The most distinctive residue of this site on thioredoxin was the tryptophan beside the active-site cysteines, a broad aromatic surface on a loop. The binder was a nanobody, numbered here sequentially along its chain. All structures and binding outcomes below were computed, and none was measured in an assay.

Target: MAIEATPANFDEQLGGPMTLVDFWADWCGPCKIMAPVLEQLEQEFGDRIKFVQFDVEQSETIPQRYKVMSIPSLVLFKDGVAKEKVTGIYPKEKLAHYLNRKLAEEK

Starting nanobody: QVQLVESGGGLVQPGGSLRLSCAASRSVSSFLRVGWYRQAPGKERESVASHVIGRAAKYADSVKGRFTISRDNAKNTVYLQMNSLKPEDTAVYYCTTWDRYTGRLSWGQGTQVTVSS

Modelled complex:
Amino acid sequence: MAIEATPANFDEQLGGPMTLVDFWADWCGPCKIMAPVLEQLEQEFGDRIKFVQFDVEQSETIPQRYKVMSIPSLVLFKDGVAKEKVTGIYPKEKLAHYLNRKLAEEK
Amino acid sequence: QVQLVESGGGLVQPGGSLRLSCAASRSVSSFLRVGWYRQAPGKERESVASHVIGRAAKYADSVKGRFTISRDNAKNTVYLQMNSLKPEDTAVYYCTTWDRYTGRLSWGQGTQVTVSS
Repeated sequence: MAIEATPANFDEQLGGPMTLVDFWADWCGPCKIMAPVLEQLEQEFGDRIKFVQFDVEQSETIPQRYKVMSIPSLVLFKDGVAKEKVTGIYPKEKLAHYLNRKLAEEK
Repeated sequence: QVQLVESGGGLVQPGGSLRLSCAASRSVSSFLRVGWYRQAPGKERESVASHVIGRAAKYADSVKGRFTISRDNAKNTVYLQMNSLKPEDTAVYYCTTWDRYTGRLSWGQGTQVTVSS
């Protein structure tokens, strides 16, 4: 189950070895397309990757801090450091392949 | 790639009015969501007003009844009408947009509003 981050607890959510943060908003149609994909990815990868979601309506600062220039966007953090951004819509299989690659690079 | 240019800021006495403009480099009708936020020195940024097409505008409690967000599609401009200004409204004001066709979030460079006697 994805964690719903707030501005106050955002940094706390990044404490693990690998965290994927979904930047979204309720008025963002493409974000709603990605939501079920991310739920399925959490079922597959949730034991290895912490899934976090952040509603951008909560803060103008946090998206800007990570140079999130479009939504939906996923930001992959390793040990609390932002490493990559994935922008737009992708099928589950493509994102699963991407996450498997990133987990393999860890080792 | 969307350029947003804010203007209309300045020095105004308490109780006065200003209208901020945010000129966009592409059609304002493509922005499903527009908004304004502000940042005072030493303070965190705060949302002031926002509008999503098809919904009512939203306002921070501190500005309700005094500020109005609006759009002018013909001029490709988003406005913030600010009335009954208080010293507490002193800040840099930024407009924000979300383009429904590209998914892009955009922010301008800001315009300074100073409310002082």

At the start, the nanobody's Leu32, Arg33, Val52 and Trp98 surrounded that tryptophan, Trp27, while CDR3 formed backbone hydrogen bonds with the target's Met69 and Ile71. Every swap was made in the nanobody, and each mutant was compared with its parent, the best design up to then.

## Mutant 1: position 96

Bottom line on Thr96Ser: much poorer predicted binding. Thr96 in CDR3 had only grazed the target's Glu60, and the mutant could not be docked reliably. So faint a contact did not explain the loss, though the missing methyl may have supported the nanobody's own structure.

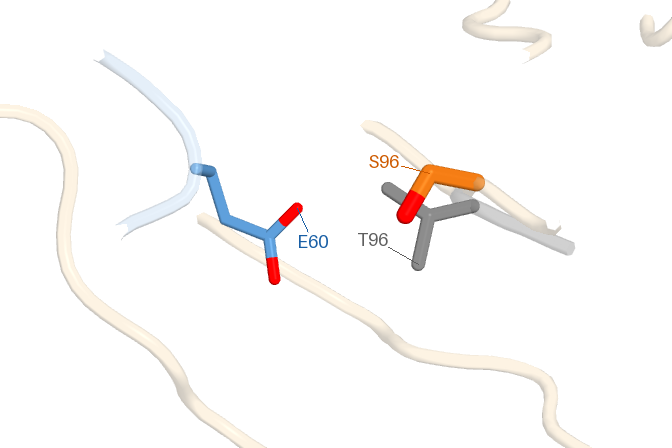
Thr96Ser, overlaid on the parent's pose near Glu60, with the old side chain gray, the new one orange and target residues blue. In every panel, a dashed line is a polar contact in that particular model; the text follows the consensus of the predictions, so the two can differ.

## Mutant 2: positions 32 and 104

In simulations, the Leu32Trp/Arg104Gln mutant was predicted to bind far less favorably than the parent. Leu32 in CDR1 had rested against the target's Trp27, while Arg104 in CDR3 skimmed Met69 and Ser70. No dependable pose emerged. Tryptophan may have been too bulky, but neither swap was tested alone.

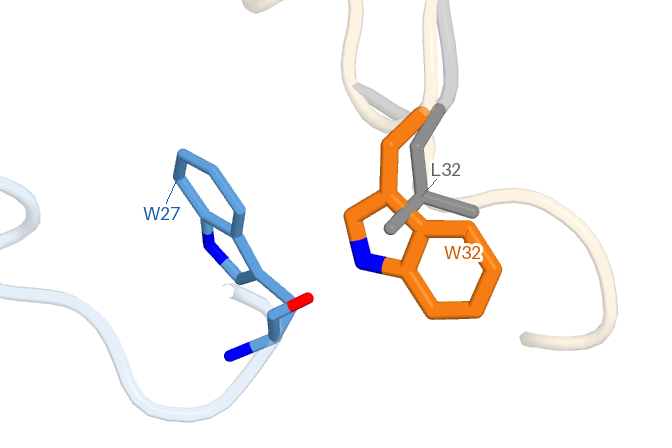
Leu32Trp, overlaid on the parent's pose beside the target's Trp27.

## Mutant 3: positions 103, 104 and 105

The predicted affinity of Gly103Leu/Arg104Lys/Leu105Ile came out ahead, making it the new parent. Leu103 kept glycine's backbone hydrogen bond to the target's Ile71 and added packing on Cys28 and Pro30. Lys104 settled against Ser70, and Ile105 kept the backbone bond to Met69 while shifting its packing there from Ser70. The nanobody's Trp98 traded Cys28 for Ser70. Covering more nonpolar surface plausibly helped, though the swaps shared the credit.

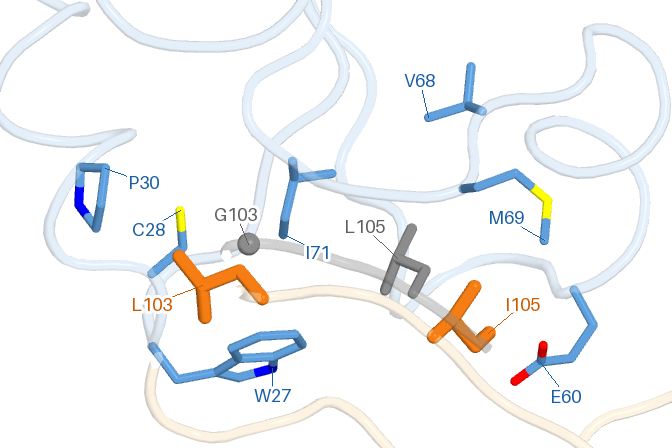
Gly103Leu and Leu105Ile, with the target's Cys28, Pro30, Met69 and Ile71.

## Mutant 4: positions 32, 33 and 105

The computed binding call for Leu32Tyr/Arg33Leu/Ile105Ala was a large loss. The original residues had packed on the target's Trp27 and Met69, and Arg33 in CDR1 had formed salt bridges with Glu57 and Glu60. The mutant's placement was uncertain. Leucine could not pair with acids and alanine offered little packing, so several causes were plausible.

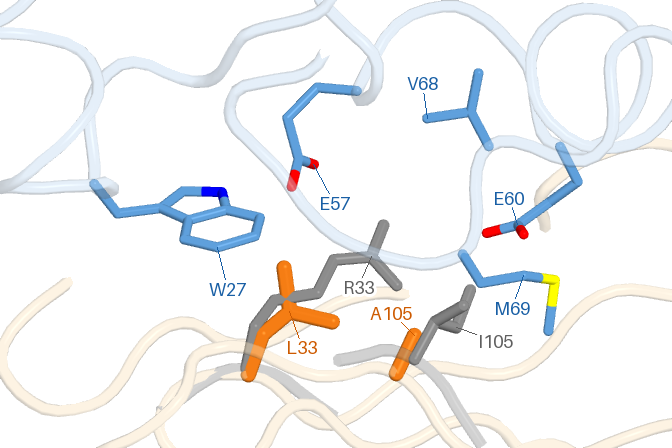
Arg33Leu and Ile105Ala, overlaid on the parent's pose near the target's Trp27, Glu57, Glu60 and Met69.

## Mutant 5: positions 33, 102 and 103

Arg33Lys/Thr102Leu/Leu103Ile was predicted to be unfavorable for binding. Lys33 held the target's Trp27 and Glu57 but lost Glu60, and the framework's Arg45 lost its hydrogen bond to Gln64. Leu102 gained a backbone hydrogen bond to Ser70, which threonine had hardly reached, and Ile103 added packing on Ile71. The polar losses may have outweighed these additions.

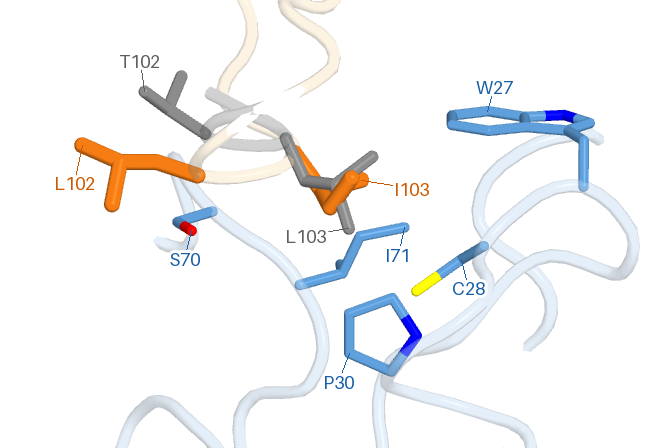
Leu103Ile and Thr102Leu, with the target's Cys28, Pro30, Ser70 and Ile71.

## Mutant 6: positions 98, 103 and 104

Bottom line on Trp98Thr/Leu103Met/Lys104Leu: far weaker modelled binding. Thr98 in CDR3 still met the target's Trp27 but no longer reached Ser70 or Ile71. Met103 packed on Cys28, Pro30 and Ile71, yet lost the backbone bond to Ile71, and Leu104 moved from Ser70 to Met69. Losing both a large ring and a backbone anchor probably loosened the loop's grip.

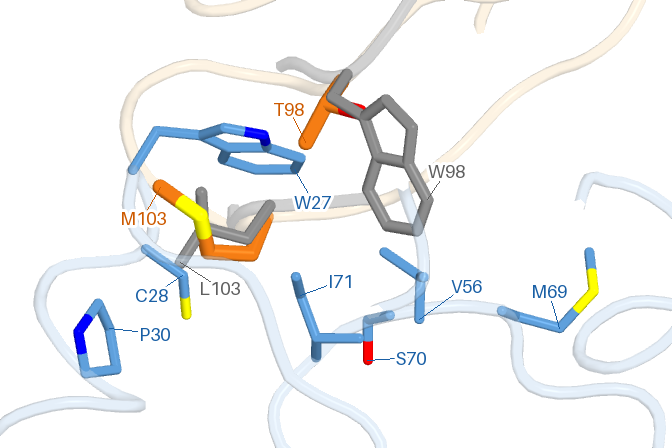
Leu103Met and Trp98Thr, with the target's Trp27, Pro30, Ser70 and Ile71.

## Mutant 7: position 50

In simulations, Ser50Val was predicted to bind much less favorably than the parent. Both side chains at this CDR2 position only brushed the target's Glu57, so the contacts gave no explanation. A branched, greasy group may have fitted poorly beside that acid.

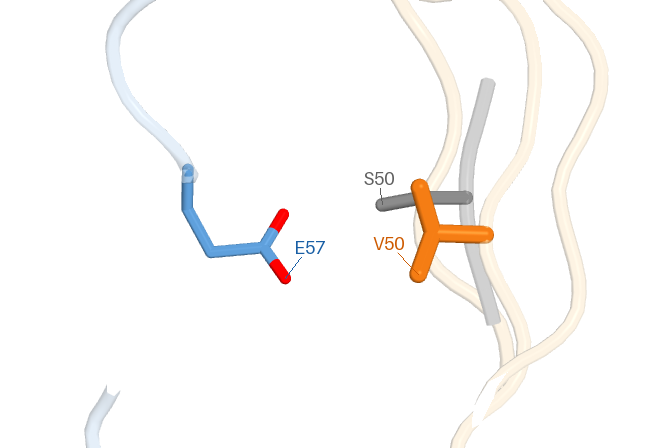
Ser50Val beside the target's Glu57.

## Mutant 8: positions 33, 104 and 105

The predicted affinity of Arg33Lys/Lys104Ser/Ile105Met fell far behind the parent's. The replaced residues had engaged the target's Trp27, Glu57, Glu60, Met69 and Ser70, and the mutant found no convincing position. Lys33 had allowed docking in mutant 5, which suggested that the CDR3 swaps contributed.

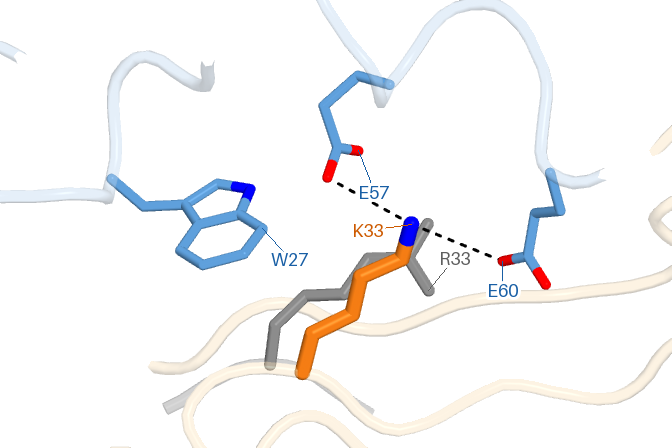
Arg33Lys, with the target's Trp27, Glu57 and Glu60.

## Mutant 9: positions 32, 33 and 105

The computed call for Leu32Gly/Arg33Gly/Ile105Leu was a heavy loss. The glycines removed side chains that had covered the target's Trp27 and paired with its glutamates, and no trustworthy pose remained. They were likelier causes than Leu105, which had bonded to Met69 in the starting design.

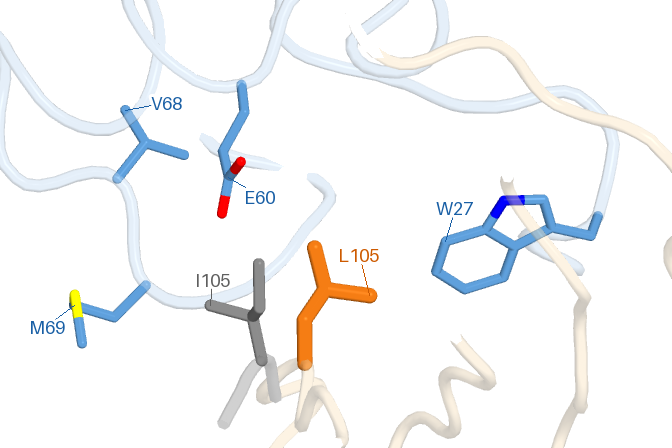
Ile105Leu, with the target's Val68 and Met69.

## Mutant 10: position 33

Arg33His was predicted to be strongly unfavorable. Histidine still packed on the target's Trp27, but packing and a hydrogen bond at Glu57 replaced the salt bridges. The nanobody's Tyr37 gained a hydrogen bond to Glu60, while Lys104 left Ser70. This lone swap suggested that a short, mostly neutral ring could not replace arginine's reach and charge.

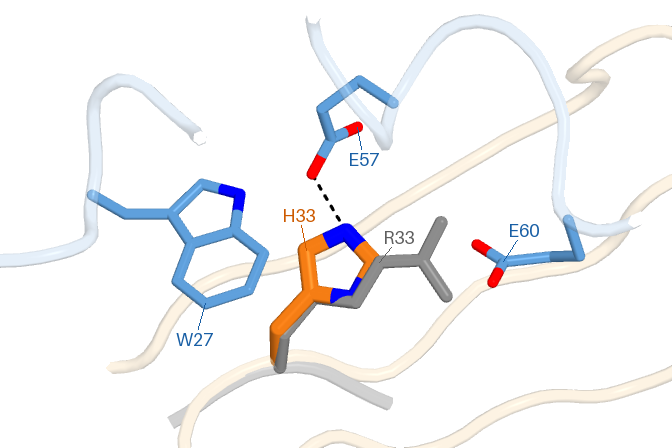
Arg33His, with the target's Trp27, Glu57 and Glu60.

## Mutant 11: positions 33 and 50

Bottom line on Arg33Val/Ser50Glu: much worse predicted binding. Valine removed the charge that had paired with the target's Glu57 and Glu60, while glutamate put an acid where serine had grazed Glu57. Docking was unreliable, perhaps because attraction had turned into repulsion.

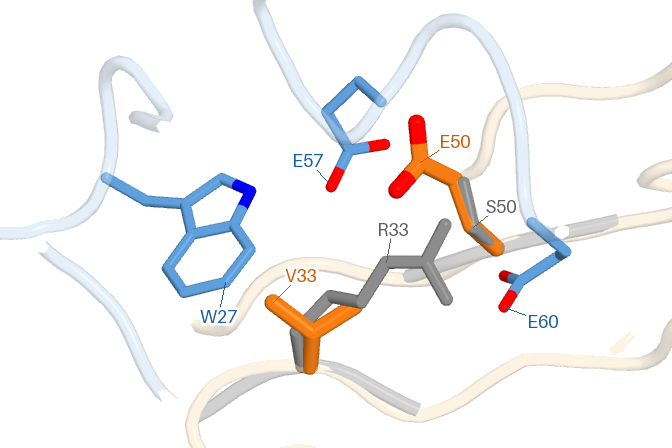
Arg33Val and Ser50Glu, overlaid on the parent's pose near the target's Trp27, Glu57 and Glu60.

## Mutant 12: positions 33 and 55

In simulations, Arg33Ile/Arg55Ile was predicted to bind far less favorably than the parent. Both arginines had lain against the target's Trp27, with Arg33 bridging to the glutamates and Arg55 in CDR2 to Asp26. The mutant had no credible pose, probably because isoleucine could not supply those charge pairs.

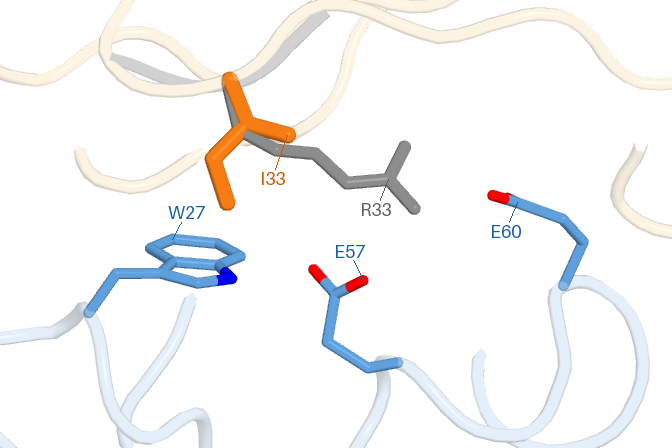
Arg33Ile, overlaid on the parent's pose near the target's Trp27, Glu57 and Glu60.

## Mutant 13: positions 58, 103 and 105

The modelled affinity of Lys58Glu/Leu103Gly/Ile105Phe came out behind. Position 58 in CDR2 made no lasting contact either way. Gly103 kept the backbone bond to the target's Ile71 but gave up Cys28 and Pro30, while Phe105 preserved the Met69 contacts. The nanobody's Leu32 also left Trp27, and Lys104 left Ser70. Thinner packing was a reasonable explanation.

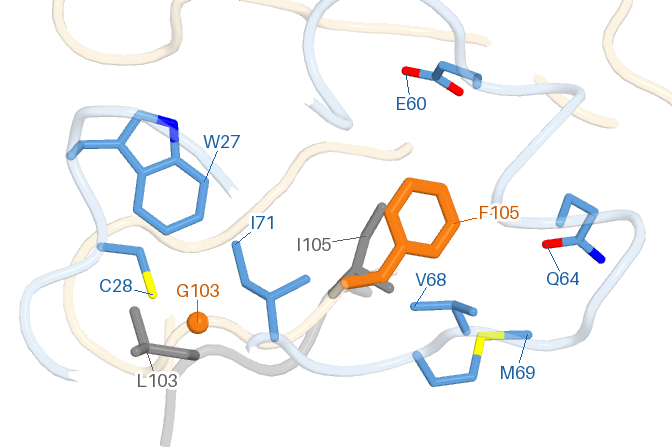
Leu103Gly and Ile105Phe, with the target's Cys28, Met69 and Ile71.

## Mutant 14: position 50

The computed call for Ser50Gly was essentially no change, so the parent stayed. Serine's faint contact with the target's Glu57 disappeared at little cost. Taken with Ser50Val, this suggested that staying small mattered more than having a hydroxyl.

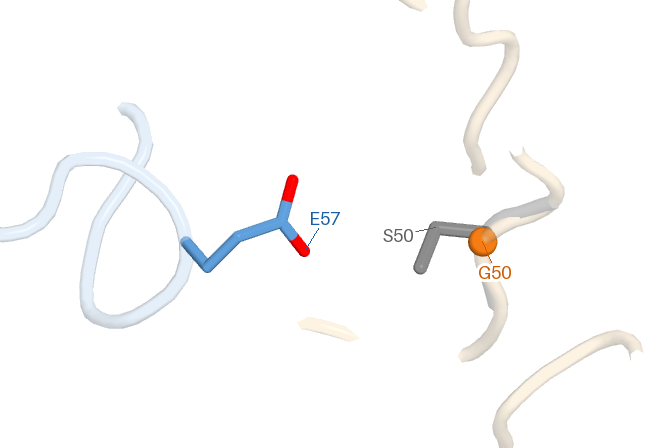
Ser50Gly near the target's Glu57.

## Mutant 15: position 103

Leu103Gly alone was predicted to be highly unfavorable. Leucine had covered the target's Cys28 and Pro30, and without it the pose became uncertain. This supported a role for that packing in this parent. Gly103 had docked in the starting design and in mutant 13, however, so its cost apparently depended on the other residues.

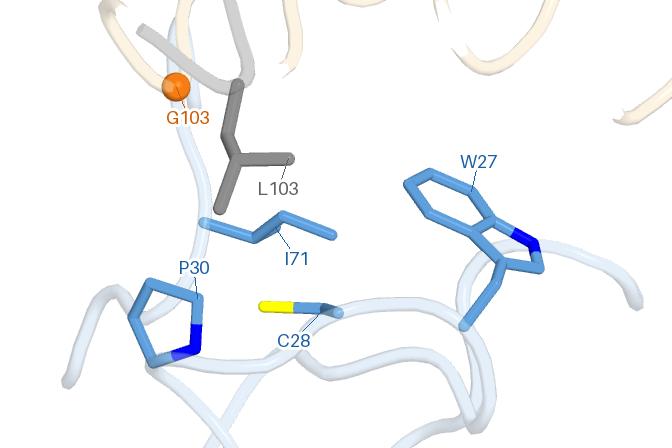
Leu103Gly, with the target's Trp27, Cys28, Pro30 and Ile71.

## Mutant 16: position 98

Bottom line on Trp98Tyr: improved predicted binding, and a new parent. Tyrosine kept the packing on the target's Trp27 and Ile71, dropped Ser70 and added a hydrogen bond to Ile71's backbone. The nanobody's Ile105 took over Ser70 from Lys104. An aromatic ring tipped with a hydroxyl seemed to suit a spot offering both nonpolar surface and exposed backbone.

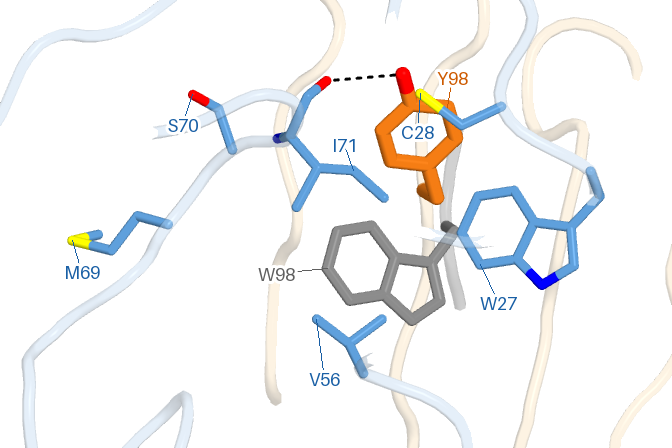
Trp98Tyr, with the target's Trp27, Ser70 and Ile71.

## Mutant 17: positions 28 and 104

In simulations, Val28Ile/Lys104Arg was predicted to bind more favorably than the parent, and both swaps were kept. The nanobody's position 28, in CDR1, had no stable target contact before or after, and arginine, like lysine, only skimmed the target's Met69 and Ser70. Ile105 gained packing on Ile71, while Arg33 lost its bridge to Glu60. The contacts did not clearly explain the gain.

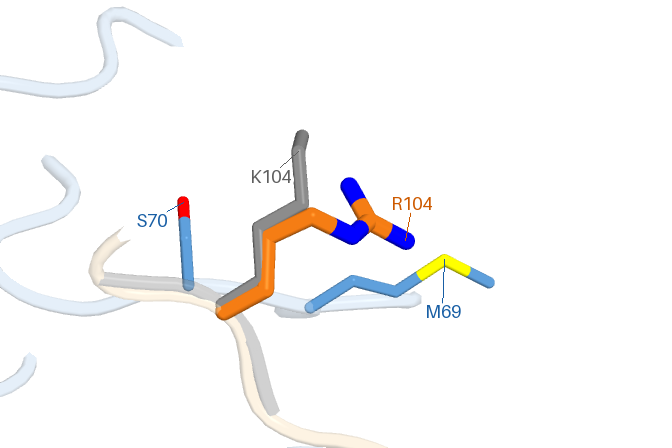
Lys104Arg near the target's Met69 and Ser70.

## What the target wanted

Mutant 17 was the best overall, with a confidently modelled interface and far better predicted binding than the start. It carried Val28Ile, Trp98Tyr, Gly103Leu and Leu105Ile, with position 104 back to arginine.

Final nanobody: QVQLVESGGGLVQPGGSLRLSCAASRSISSFLRVGWYRQAPGKERESVASHVIGRAAKYADSVKGRFTISRDNAKNTVYLQMNSLKPEDTAVYYCTTYDRYTLRISWGQGTQVTVSS

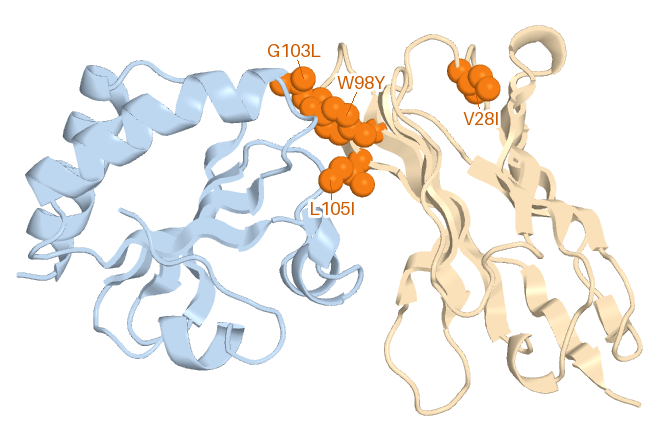
The final complex, with the target pale blue, the nanobody pale orange and side chains that differ from the start as orange spheres.

The predictions favored surrounding the target's Trp27 with nonpolar side chains at 32 and 52, an aromatic at 98, and arginines at 33 and 55 that also paired with Glu57 and Asp26. Tyrosine did best at 98, where it bonded to the backbone of the target's Ile71.

In CDR3, they favored backbone hydrogen bonds from 103 and 105 to the target's Ile71 and Met69, with leucine at 103 covering Pro30 and isoleucine at 105 lying along Met69, Ser70 and Ile71. The framework's Tyr37, Glu44, Arg45 and Trp107, never varied, completed the interface around the target's Glu60, Thr61 and Gln64.

The models argued against replacing Arg33, stripping the side chain from 103, enlarging position 50 or trimming Thr96 to serine. Those last two positions hardly touched the target, yet a single swap at either carried a large predicted cost.